# A nanobody against an SRPBCC family protein

Target, an SRPBCC family protein: MQTIEKSIEVDAPVGTVYNQWTQFEEFPLFMEGVERVEQLDDRRLHWVARFGGKRKEWDAEIVEQVPDQRVAWRSISGTPNEGQVRFTPTDRNGTVITLRLNFEPETTMERIAGSLGMVGSRVESDLRHFKDFIQHRQTETGAWRGEIRGGQTSGPGDSGAQ

Starting nanobody, numbered sequentially along the chain: EVQLVESGGGLVQAGGSLRLSCAASGFTFSDSDMYWYRQAPGKQRVVVASIAPNGSASYSNSVKGRFTISRDNAKNTVYLQMNSLKPEDTAVYYCARPIPGGPPYLRHWGQGTQVTVSS

A model of the two together, with the target as the first chain:
């Protein structure tokens, strides 16, 4: 397992930052290389993205989601990977976002080293773009305040939507 | 009842321009984010642009620099100016808004307007 962890401080309240992060289908509007995210239900996501010019698709499951604190996920198809984002309020009514990604490296040391550096730089860039996105908007686009623990949803979910 | 009605689609040659409109009703338009999505033949819908209540706009990489989203709160209308159109922009374009307090995978959707870009 290879781990990348990057942080950025955002000049917006933790509730605003967390709420915006739950809007996964909007990630193509600021994340480089993300072509589409489809949220299938409270926990399941389908991702389409490019890494090093290669288009990849995978399904992911949210395994933990706690309002204003964190979201954690893992792949449910393909090569094992997982991630977590944490939100920490600051004294200045801002938020520190910490994004951690864990993934299985390729078998060659050369490809592993190159892939890790590219992913780290992309994560930093994506966090800066998210920061710009939310700071220019001054409000989140929506909010989902439900909680997911152990793969089970509780809280305000939408029972009538289709 | 929320209604979103798109118009302005049509057939255009590559390099051309179109302006889409979306007339909105049934909610406080000036408080809502608005989106344009598109669905190319045989593909799923994908977001291409958003605009916040304060007018802040964002774009996917595929349309950045060519498309401009704007809004007129007095007319409850959101627009998409599409310039330098390419055949890969061929799609049904949908206006959308988030459902306040709802799950992020649910939107209010318009019926869509077809844009076809010939080579």
């Amino acid at each position: 397992m290879q781990t990348i962890e990057k942080s950025i401080e955002v000049d917006a309240p933790v509730g605003t930052v967390y709420n915006q992060w739950t809007q996964f289908e909007e990630f193509p509007l600021f994340m480089e290389g993300v072509e589409r995210v489809e949220q299938l239900d409270d926990r399941r996501l389908h991702w389409v993205a490019r890494f090093g010019g290669k288009r990849k698709e995978w399904d992911a499951e949210i395994v933990e989601q706690v309002p204003d604190q964190r979201v954690a996920w893992r792949s449910i198809s393909g090569t094992p990977n997982e991630g977590q984002v944490r939100f920490t309020p600051t004294d200045r009514n801002g938020t520190v976002i910490t994004l951690r990604l864990n993934f299985e490296p390729e078998t060659t040391m050369e490809r592993i080293a190159g892939s890790l550096g590219m992913v780290g730089s992309r994560v930093e860039s994506d966090l800066r773009h998210f920061k710009d996105f939310i700071q220019h908007r001054q409000t989140e686009t929506g909010a989902w305040r439900g909680e997911i623990r152990g793969g089970q949803t509780s809280g305000p979910g939408d029972s009538g939507a289709q | 009842e929320v209604q979103l009605v798109e118009s302005g689609g049509g057939l255009v040659q590559a390099g051309g321009s179109l302006r889409l409109s979306c007339a909105a009703s049934g909610f406080t338009f000036s408080d809502s984010d608005m989106y344009w999505y598109r669905q190319a033949p045989g593909k799923q819908r994908v977001v291409v642009a958003s605009i916040a209540p304060n007018g802040s706009a964002s774009y996917s990489n595929s349309v950045k620099g060519r498309f401009t989203i704007s809004r007129d709160n007095a007319k409850n209308t959101v627009y998409l100016q599409m310039n330098s159109l390419k055949p890969e922009d061929t799609a049904v374009y949908y206006c959308a808004r988030p459902i306040p307090g709802g799950p992020p995978y649910l939107r209010h959707w318009g019926q869509g307007t077809q844009v076809t870009v010939s080579s």

All structures and binding effects described here were predicted by computer, and none was measured in a laboratory.

## Binder position 33 and the CDR3 loop

The first mutant changed binder aspartate 33 to asparagine in CDR1, the first binding loop. The aspartate had formed a salt bridge with target Arg137 and rested against target Thr141. The modelled interface improved, and the change was kept. Asn33 still touched Thr141 and now hydrogen-bonded to Arg137, as did binder Ser50 and Ser58. A neutral amide may have let the arginine settle among several partners instead of pairing with one charge.

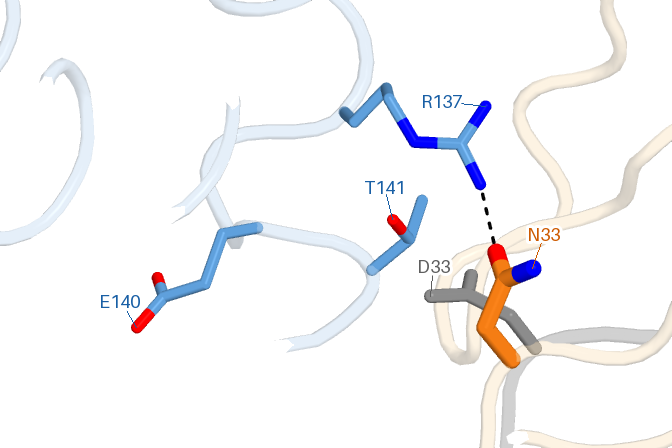
Aspartate 33 to asparagine, with the old side chain gray, the new one orange, and target Arg137, Glu140 and Thr141 blue. Throughout, dashed lines are the polar contacts of just the one model drawn; a bond that most other predictions lack is treated as absent in the text.

Next came tyrosine 105 to valine in the binder's CDR3 loop. The tyrosine had lain against target Gln39 and Asp41 and hydrogen-bonded to target Asp42. The modelled interface deteriorated. Valine reached only Gln39, and binder Asn54 and Ser58 each lost a hydrogen bond. A short, nonpolar side chain was probably a poor match for this polar patch.

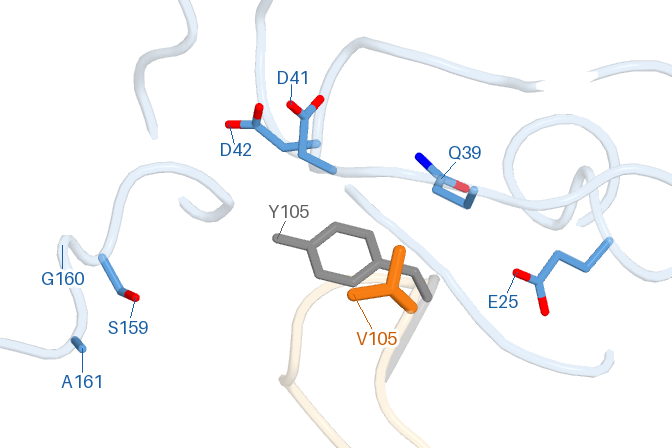
Tyrosine 105 to valine, beside target Gln39, Asp41 and Asp42.

A double mutant combined asparagine 33 to phenylalanine with tyrosine 105 to asparagine, replacing the binder's hydrogen-bonding partners for target Arg137 and Asp42. This time the modelled interface deteriorated sharply, and the nanobody could not be placed reliably. A bulky ring may have been hard to fit beside Arg137, but neither change was isolated.

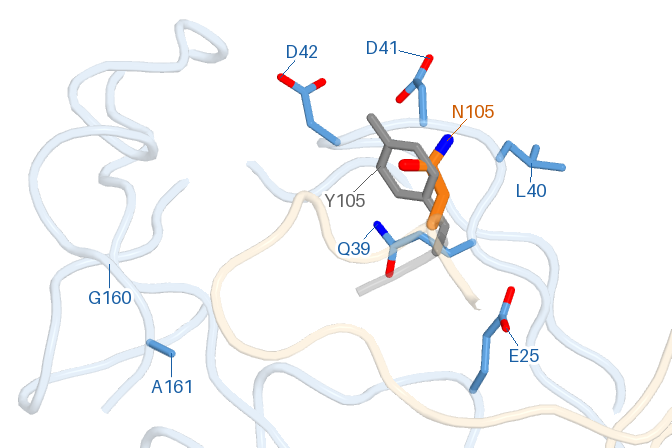
Tyrosine 105 to asparagine, with target Gln39, Leu40, Asp41 and Asp42.

Binder asparagine 54 to serine, in CDR2, was paired with tyrosine 105 to arginine. Asn54 had hydrogen-bonded to the backbone of target His136 and Arg137, and Tyr105 to target Asp42. A large deterioration of the modelled interface followed. Ser54 made no lasting contact, while Arg105 lay against target Gln39 and Asp41 without bonding to Asp42. Losing hydrogen bonds at both sites was a plausible cause.

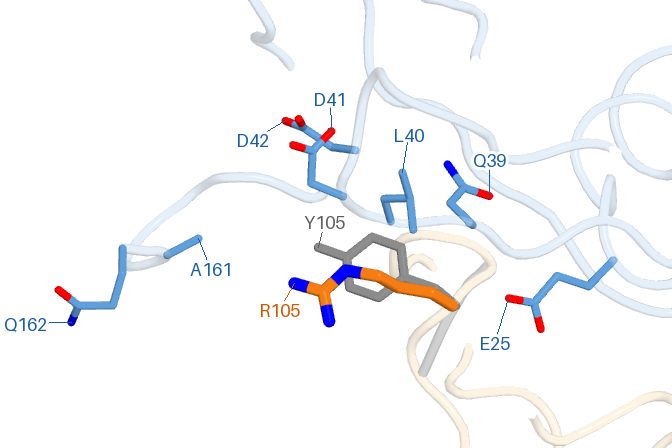
Tyrosine 105 to arginine, near target Gln39, Asp41 and Asp42.

Within the binder's CDR3, tyrosine 105 to aspartate was tried with arginine 107 to asparagine. The tyrosine had covered the patch around target Asp41, and the arginine had made a hydrogen bond to target Gln23 and a salt bridge to target Glu26. The modelled interface deteriorated greatly, leaving no dependable binding geometry. Together the changes made the loop more negative, which may have disfavored its approach to an acidic surface.

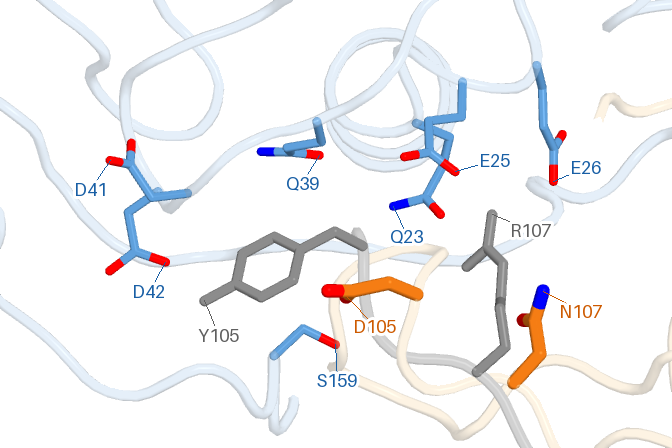
Tyrosine 105 to aspartate and arginine 107 to asparagine, with target Gln23, Glu26, Asp41 and Asp42.

Another mutant carried asparagine 33 to glutamate and tyrosine 105 to histidine, at the binder sites bonded to target Arg137 and Asp42. The modelled interface deteriorated. Glu33 formed a salt bridge with Arg137, but binder Ser50 lost its bond to that arginine, and His105 touched Asp42 without a hydrogen bond. As with the original aspartate, an acid at 33 may have competed with Arg137's other partners, although the histidine could also have contributed.

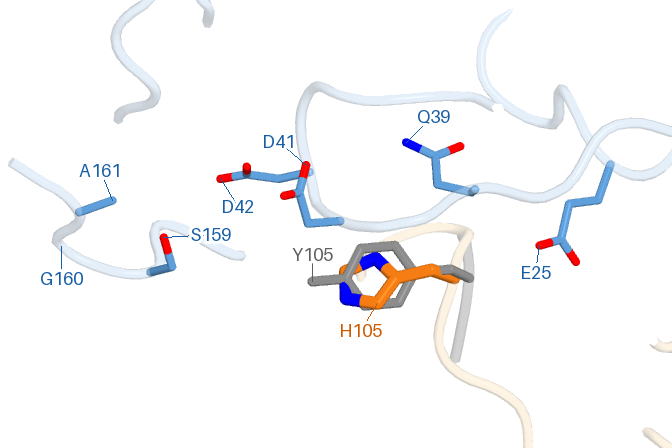
Tyrosine 105 to histidine, beside target Gln39, Asp41 and Asp42.

Tyrosine 105 to histidine was then combined with asparagine 33 to leucine, replacing the same binder partners of target Asp42 and Arg137. The modelled interface deteriorated severely, with no trustworthy placement. Only position 33 distinguished this mutant from the previous one, suggesting that the site needed a side chain able to hydrogen-bond. The Asn33 single mutant remained the best design so far.

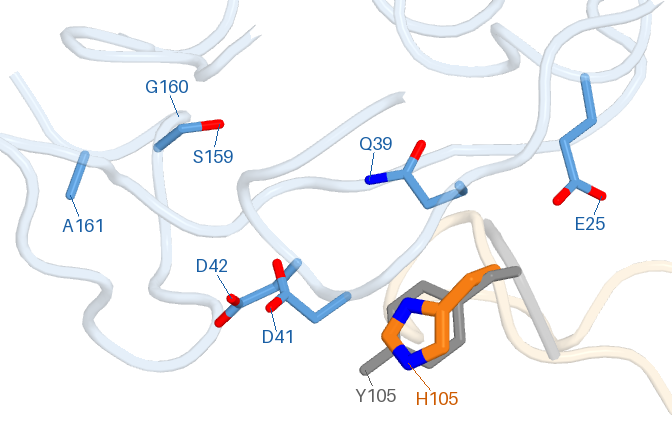
Tyrosine 105 to histidine, with target Glu25, Gln39, Asp41 and Asp42.

## Around target Glu26 and Asp42

Earlier in the binder's CDR3, proline 98 to lysine was made alongside isoleucine 99 to valine. The proline had only grazed target Thr141, and the isoleucine had no persistent contact. The modelled interface improved, so both changes joined Asn33 in the best design so far.

Lys98 hydrogen-bonded to target Gln23 and Thr141 and formed a salt bridge with target Glu26, while binder Arg107 gained one with target Glu25. Val99 still had no steady partner. A long, positive side chain reaching this acidic patch was the likelier explanation, though the two changes were not tested apart.

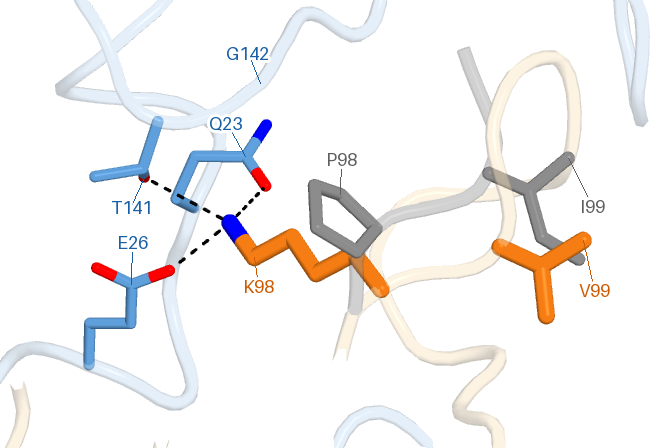
Proline 98 to lysine and isoleucine 99 to valine, with target Gln23, Glu26, Thr141 and Gly142.

From this design, binder tyrosine 35 to lysine was combined with tyrosine 105 to asparagine. Tyr35, in CDR1, had both leaned on and hydrogen-bonded to target Glu26, while Tyr105 had bonded to target Asp42. The modelled interface deteriorated markedly. The nanobody shifted, and Asn105 bonded to the backbone of target Leu40. Lys35 formed a salt bridge with Glu26 while binder Lys98 lost its own, so the lysines may have competed for one partner.

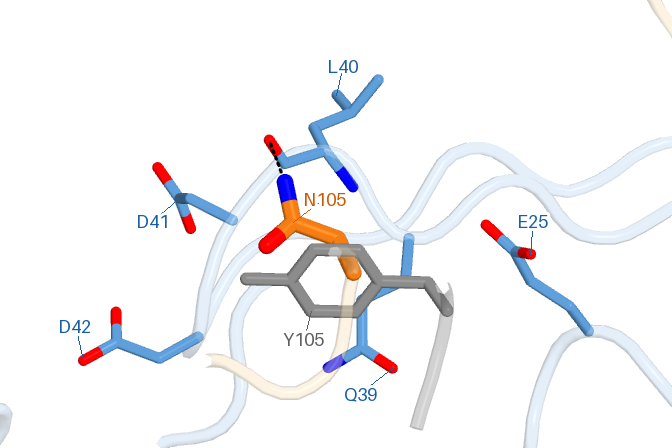
Tyrosine 105 to asparagine, near target Gln39, Leu40, Asp41 and Asp42.

The next pair was binder tyrosine 35 to phenylalanine and serine 50 to lysine, the latter in CDR2. The old side chains had hydrogen-bonded to target Glu26 and Arg137, respectively. There was a steep deterioration in the modelled interface, and no reliable complex emerged. Removing the tyrosine hydroxyl, putting a positive charge beside Arg137, or both could have been responsible.

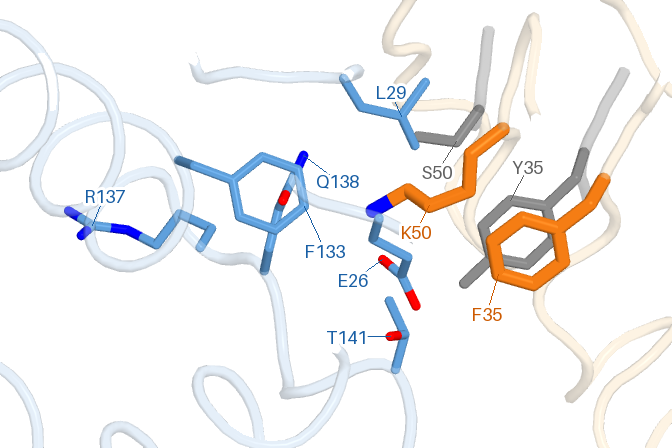
Serine 50 to lysine and tyrosine 35 to phenylalanine, with target Glu26, Leu29, Phe133 and Arg137.

Binder tyrosine 105 to arginine was then tried alone, replacing the ring that met target Gln39, Asp41 and Asp42. The modelled interface was essentially unchanged, and tyrosine stayed. Arg105 kept only the Gln39 contact. General attraction to the nearby acids might have offset the losses, but no salt bridge appeared to support that idea.

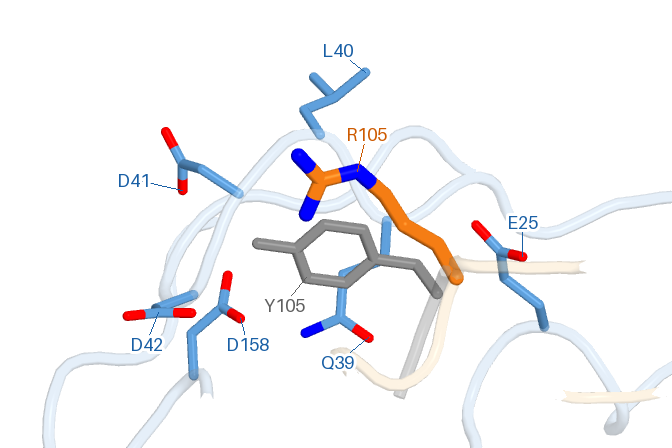
Tyrosine 105 to arginine, with target Glu25, Gln39, Asp41 and Asp42.

## The helix bearing target Phe133, and the acidic patches

Binder serine 58 to isoleucine accompanied tyrosine 105 to aspartate. Ser58, in CDR2, had sat against target Phe133, and Tyr105 against target Gln39 and Asp41. The modelled interface deteriorated badly, and the nanobody's position became uncertain. Crowding at Phe133 and repulsion near the target's acids were both possible, with no dependable contacts to distinguish them.

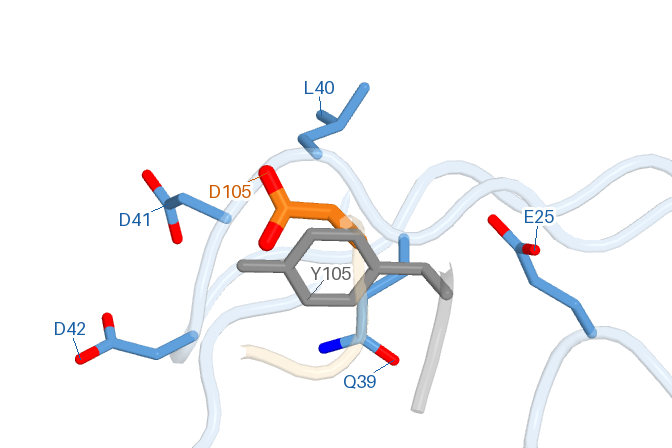
Tyrosine 105 to aspartate, beside target Gln39, Asp41 and Asp42.

Another mutant joined binder asparagine 54 to glycine with lysine 98 to histidine. By now Asn54 only brushed target residues 136 to 138, whereas Lys98 engaged target Gln23, Glu26 and Thr141. The modelled interface deteriorated. Gly54 had no stable contact, and His98 scarcely reached the lysine's partners. Being shorter and mostly uncharged, histidine probably could not replace lysine, although glycine may also have loosened CDR2.

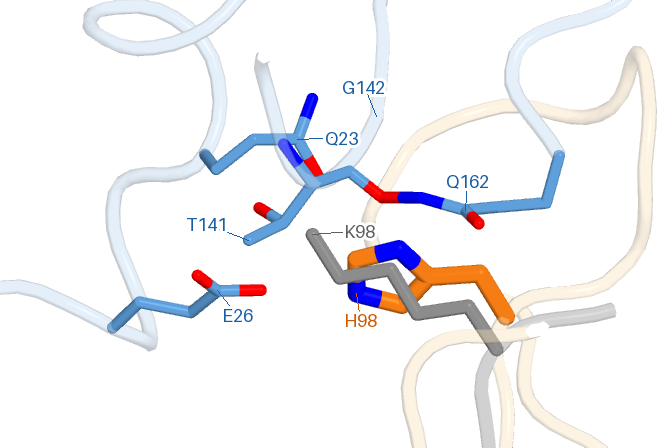
Lysine 98 to histidine, with target Gln23, Glu26, Thr141 and Gly142.

In the binder's CDR2, asparagine 54 to arginine came with serine 58 to threonine. The old residues had lain loosely near target His136 and against target Phe133, respectively. The modelled interface deteriorated substantially. Arg54 found no steady partner, Thr58 touched target Leu29 as well as Phe133, and binder Ser50 lost its bond to target Arg137. Added bulk or charge may have disturbed the loop's fit around that arginine.

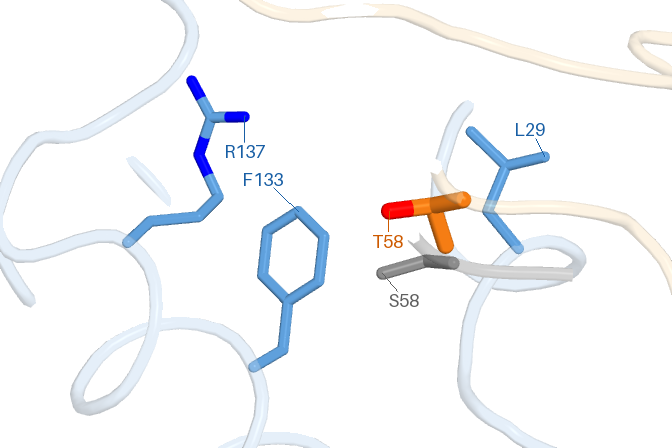
Serine 58 to threonine, beside target Leu29, Phe133 and Arg137.

A single change, binder tyrosine 35 to arginine, replaced the side chain that rested on and hydrogen-bonded to target Glu26. The modelled interface deteriorated sharply. Arg35 made salt bridges with target Glu25 and Glu26, yet binder Asn33 and Ser50 lost their bonds to target Arg137, and binder Lys98 lost its bond to target Gln23. As in the Lys35 mutant, new charge pairing seemed to come at the expense of the surrounding network.

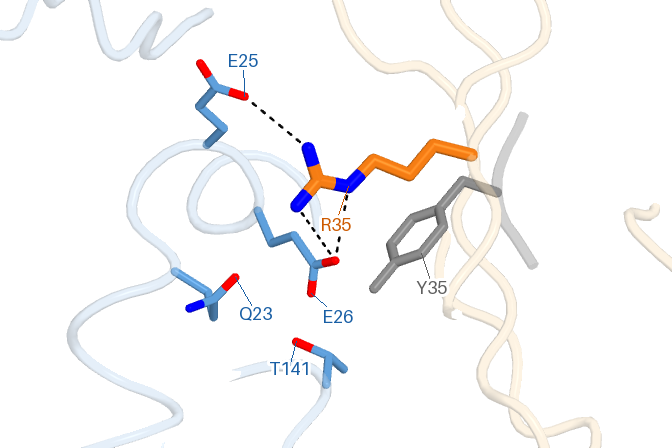
Tyrosine 35 to arginine, with target Gln23, Glu25, Glu26 and Thr141.

Binder asparagine 54 to serine and tyrosine 105 to arginine recurred, now in the Lys98 design. Asn54 had been skimming the target near His136, and Tyr105 bonding to target Asp42. The modelled interface deteriorated. Ser54 held no contact, while Arg105 touched target Gln39 and bonded to its backbone. Since Arg105 alone had made little difference to this design, the serine was implicated, perhaps because even asparagine's light contacts were useful.

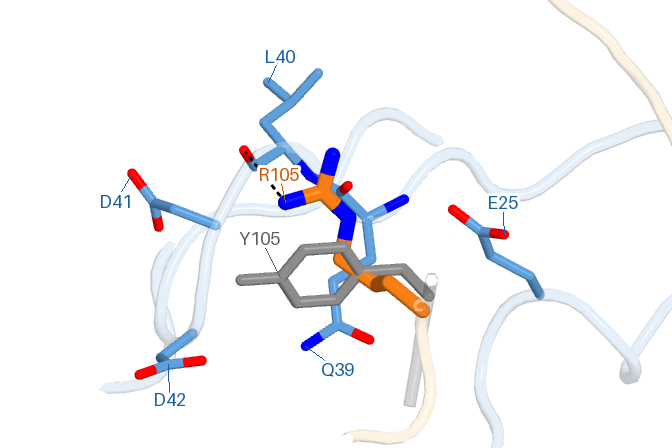
Tyrosine 105 to arginine, near target Gln39, Leu40, Asp41 and Asp42.

Binder serine 58 to alanine was coupled with arginine 107 to tyrosine. The serine had touched target Phe133, and the arginine had formed a salt bridge with target Glu25. The modelled interface improved, and both changes were carried forward.

Ala58 stayed against Phe133, while Tyr107 only grazed target Glu25 and Glu26. Binder Tyr105 gained a bond to the backbone of target Asp42, and binder Lys98 lost one to target Thr141. A small methyl group may have suited the aromatic ring better than a hydroxyl did, but the contacts did not settle which change helped.

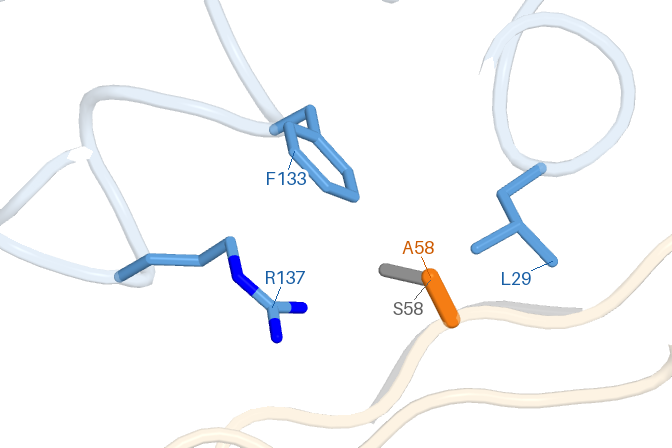
Serine 58 to alanine, with target Leu29, Phe133 and Arg137.

In that design, binder tyrosine 105 to aspartate was made alone. The tyrosine had lain on target Gln39 and Asp41 and bonded to both the side chain and backbone of target Asp42. The modelled interface held about level, and the change was not adopted. Asp105 lost those contacts and sat near the like charge of target Glu25, but binder Pro103 now met Gln39 and Asp42, possibly compensating. This cautioned against blaming aspartate alone for the earlier double mutants that contained it.

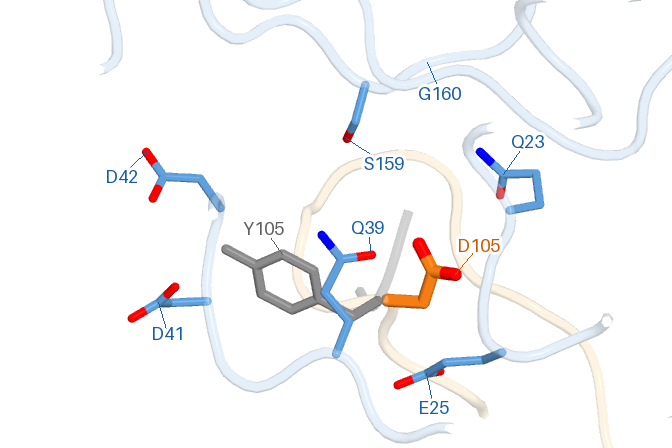
Tyrosine 105 to aspartate, with target Gln23, Glu25, Gln39, Asp41 and Asp42.

## The whole interface

The best design overall was: EVQLVESGGGLVQAGGSLRLSCAASGFTFSDSNMYWYRQAPGKQRVVVASIAPNGSAAYSNSVKGRFTISRDNAKNTVYLQMNSLKPEDTAVYYCARKVPGGPPYLYHWGQGTQVTVSS

It carried aspartate 33 to asparagine, serine 58 to alanine, proline 98 to lysine, isoleucine 99 to valine and arginine 107 to tyrosine. Its modelled interface had improved greatly over the start and was predicted with confidence.

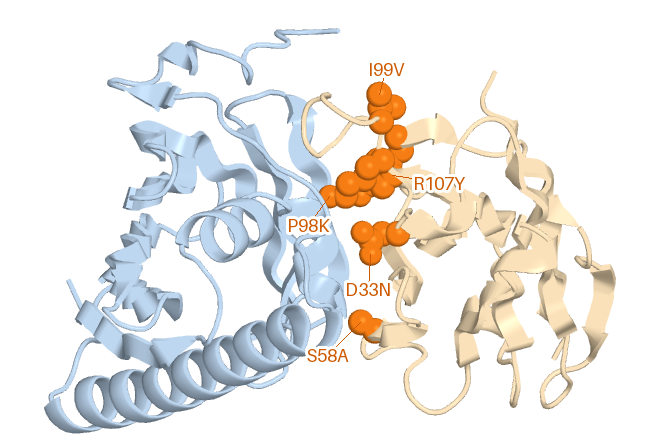
The final complex, with the target pale blue, the binder pale orange, and side chains that differ from the start as orange spheres.

Around target Arg137, the predictions favored neutral hydrogen-bonding partners, binder Asn33 and Ser50, with Asn54 reaching the neighboring target backbone. At target Glu26 they favored binder Tyr35 together with a long, positive side chain at 98, and against target Phe133 a small residue at binder position 58. Support for Lys98 and Ala58 came only from paired changes.

Binder Tyr105 was never bettered beside target Gln39, Asp41 and Asp42, although later designs tolerated arginine or aspartate there. A salt bridge from binder position 107 was dispensable. Binder Pro103 and Pro104 rested on target Trp144, and framework residues Gln44, Val46 and Val47 covered target Arg36, Pro28 and Leu29, but none of these was varied.

The predictions argued against aspartate at binder position 33, arginine at 35 and valine at 105. On evidence from double mutants, they also disfavored large hydrophobic residues at 33, lysine at 35 or 50, branched residues at 58, and replacing Asn54. Overall, they favored preserving the hydrogen bonds around target Glu26 and Arg137 over adding salt bridges that displaced them.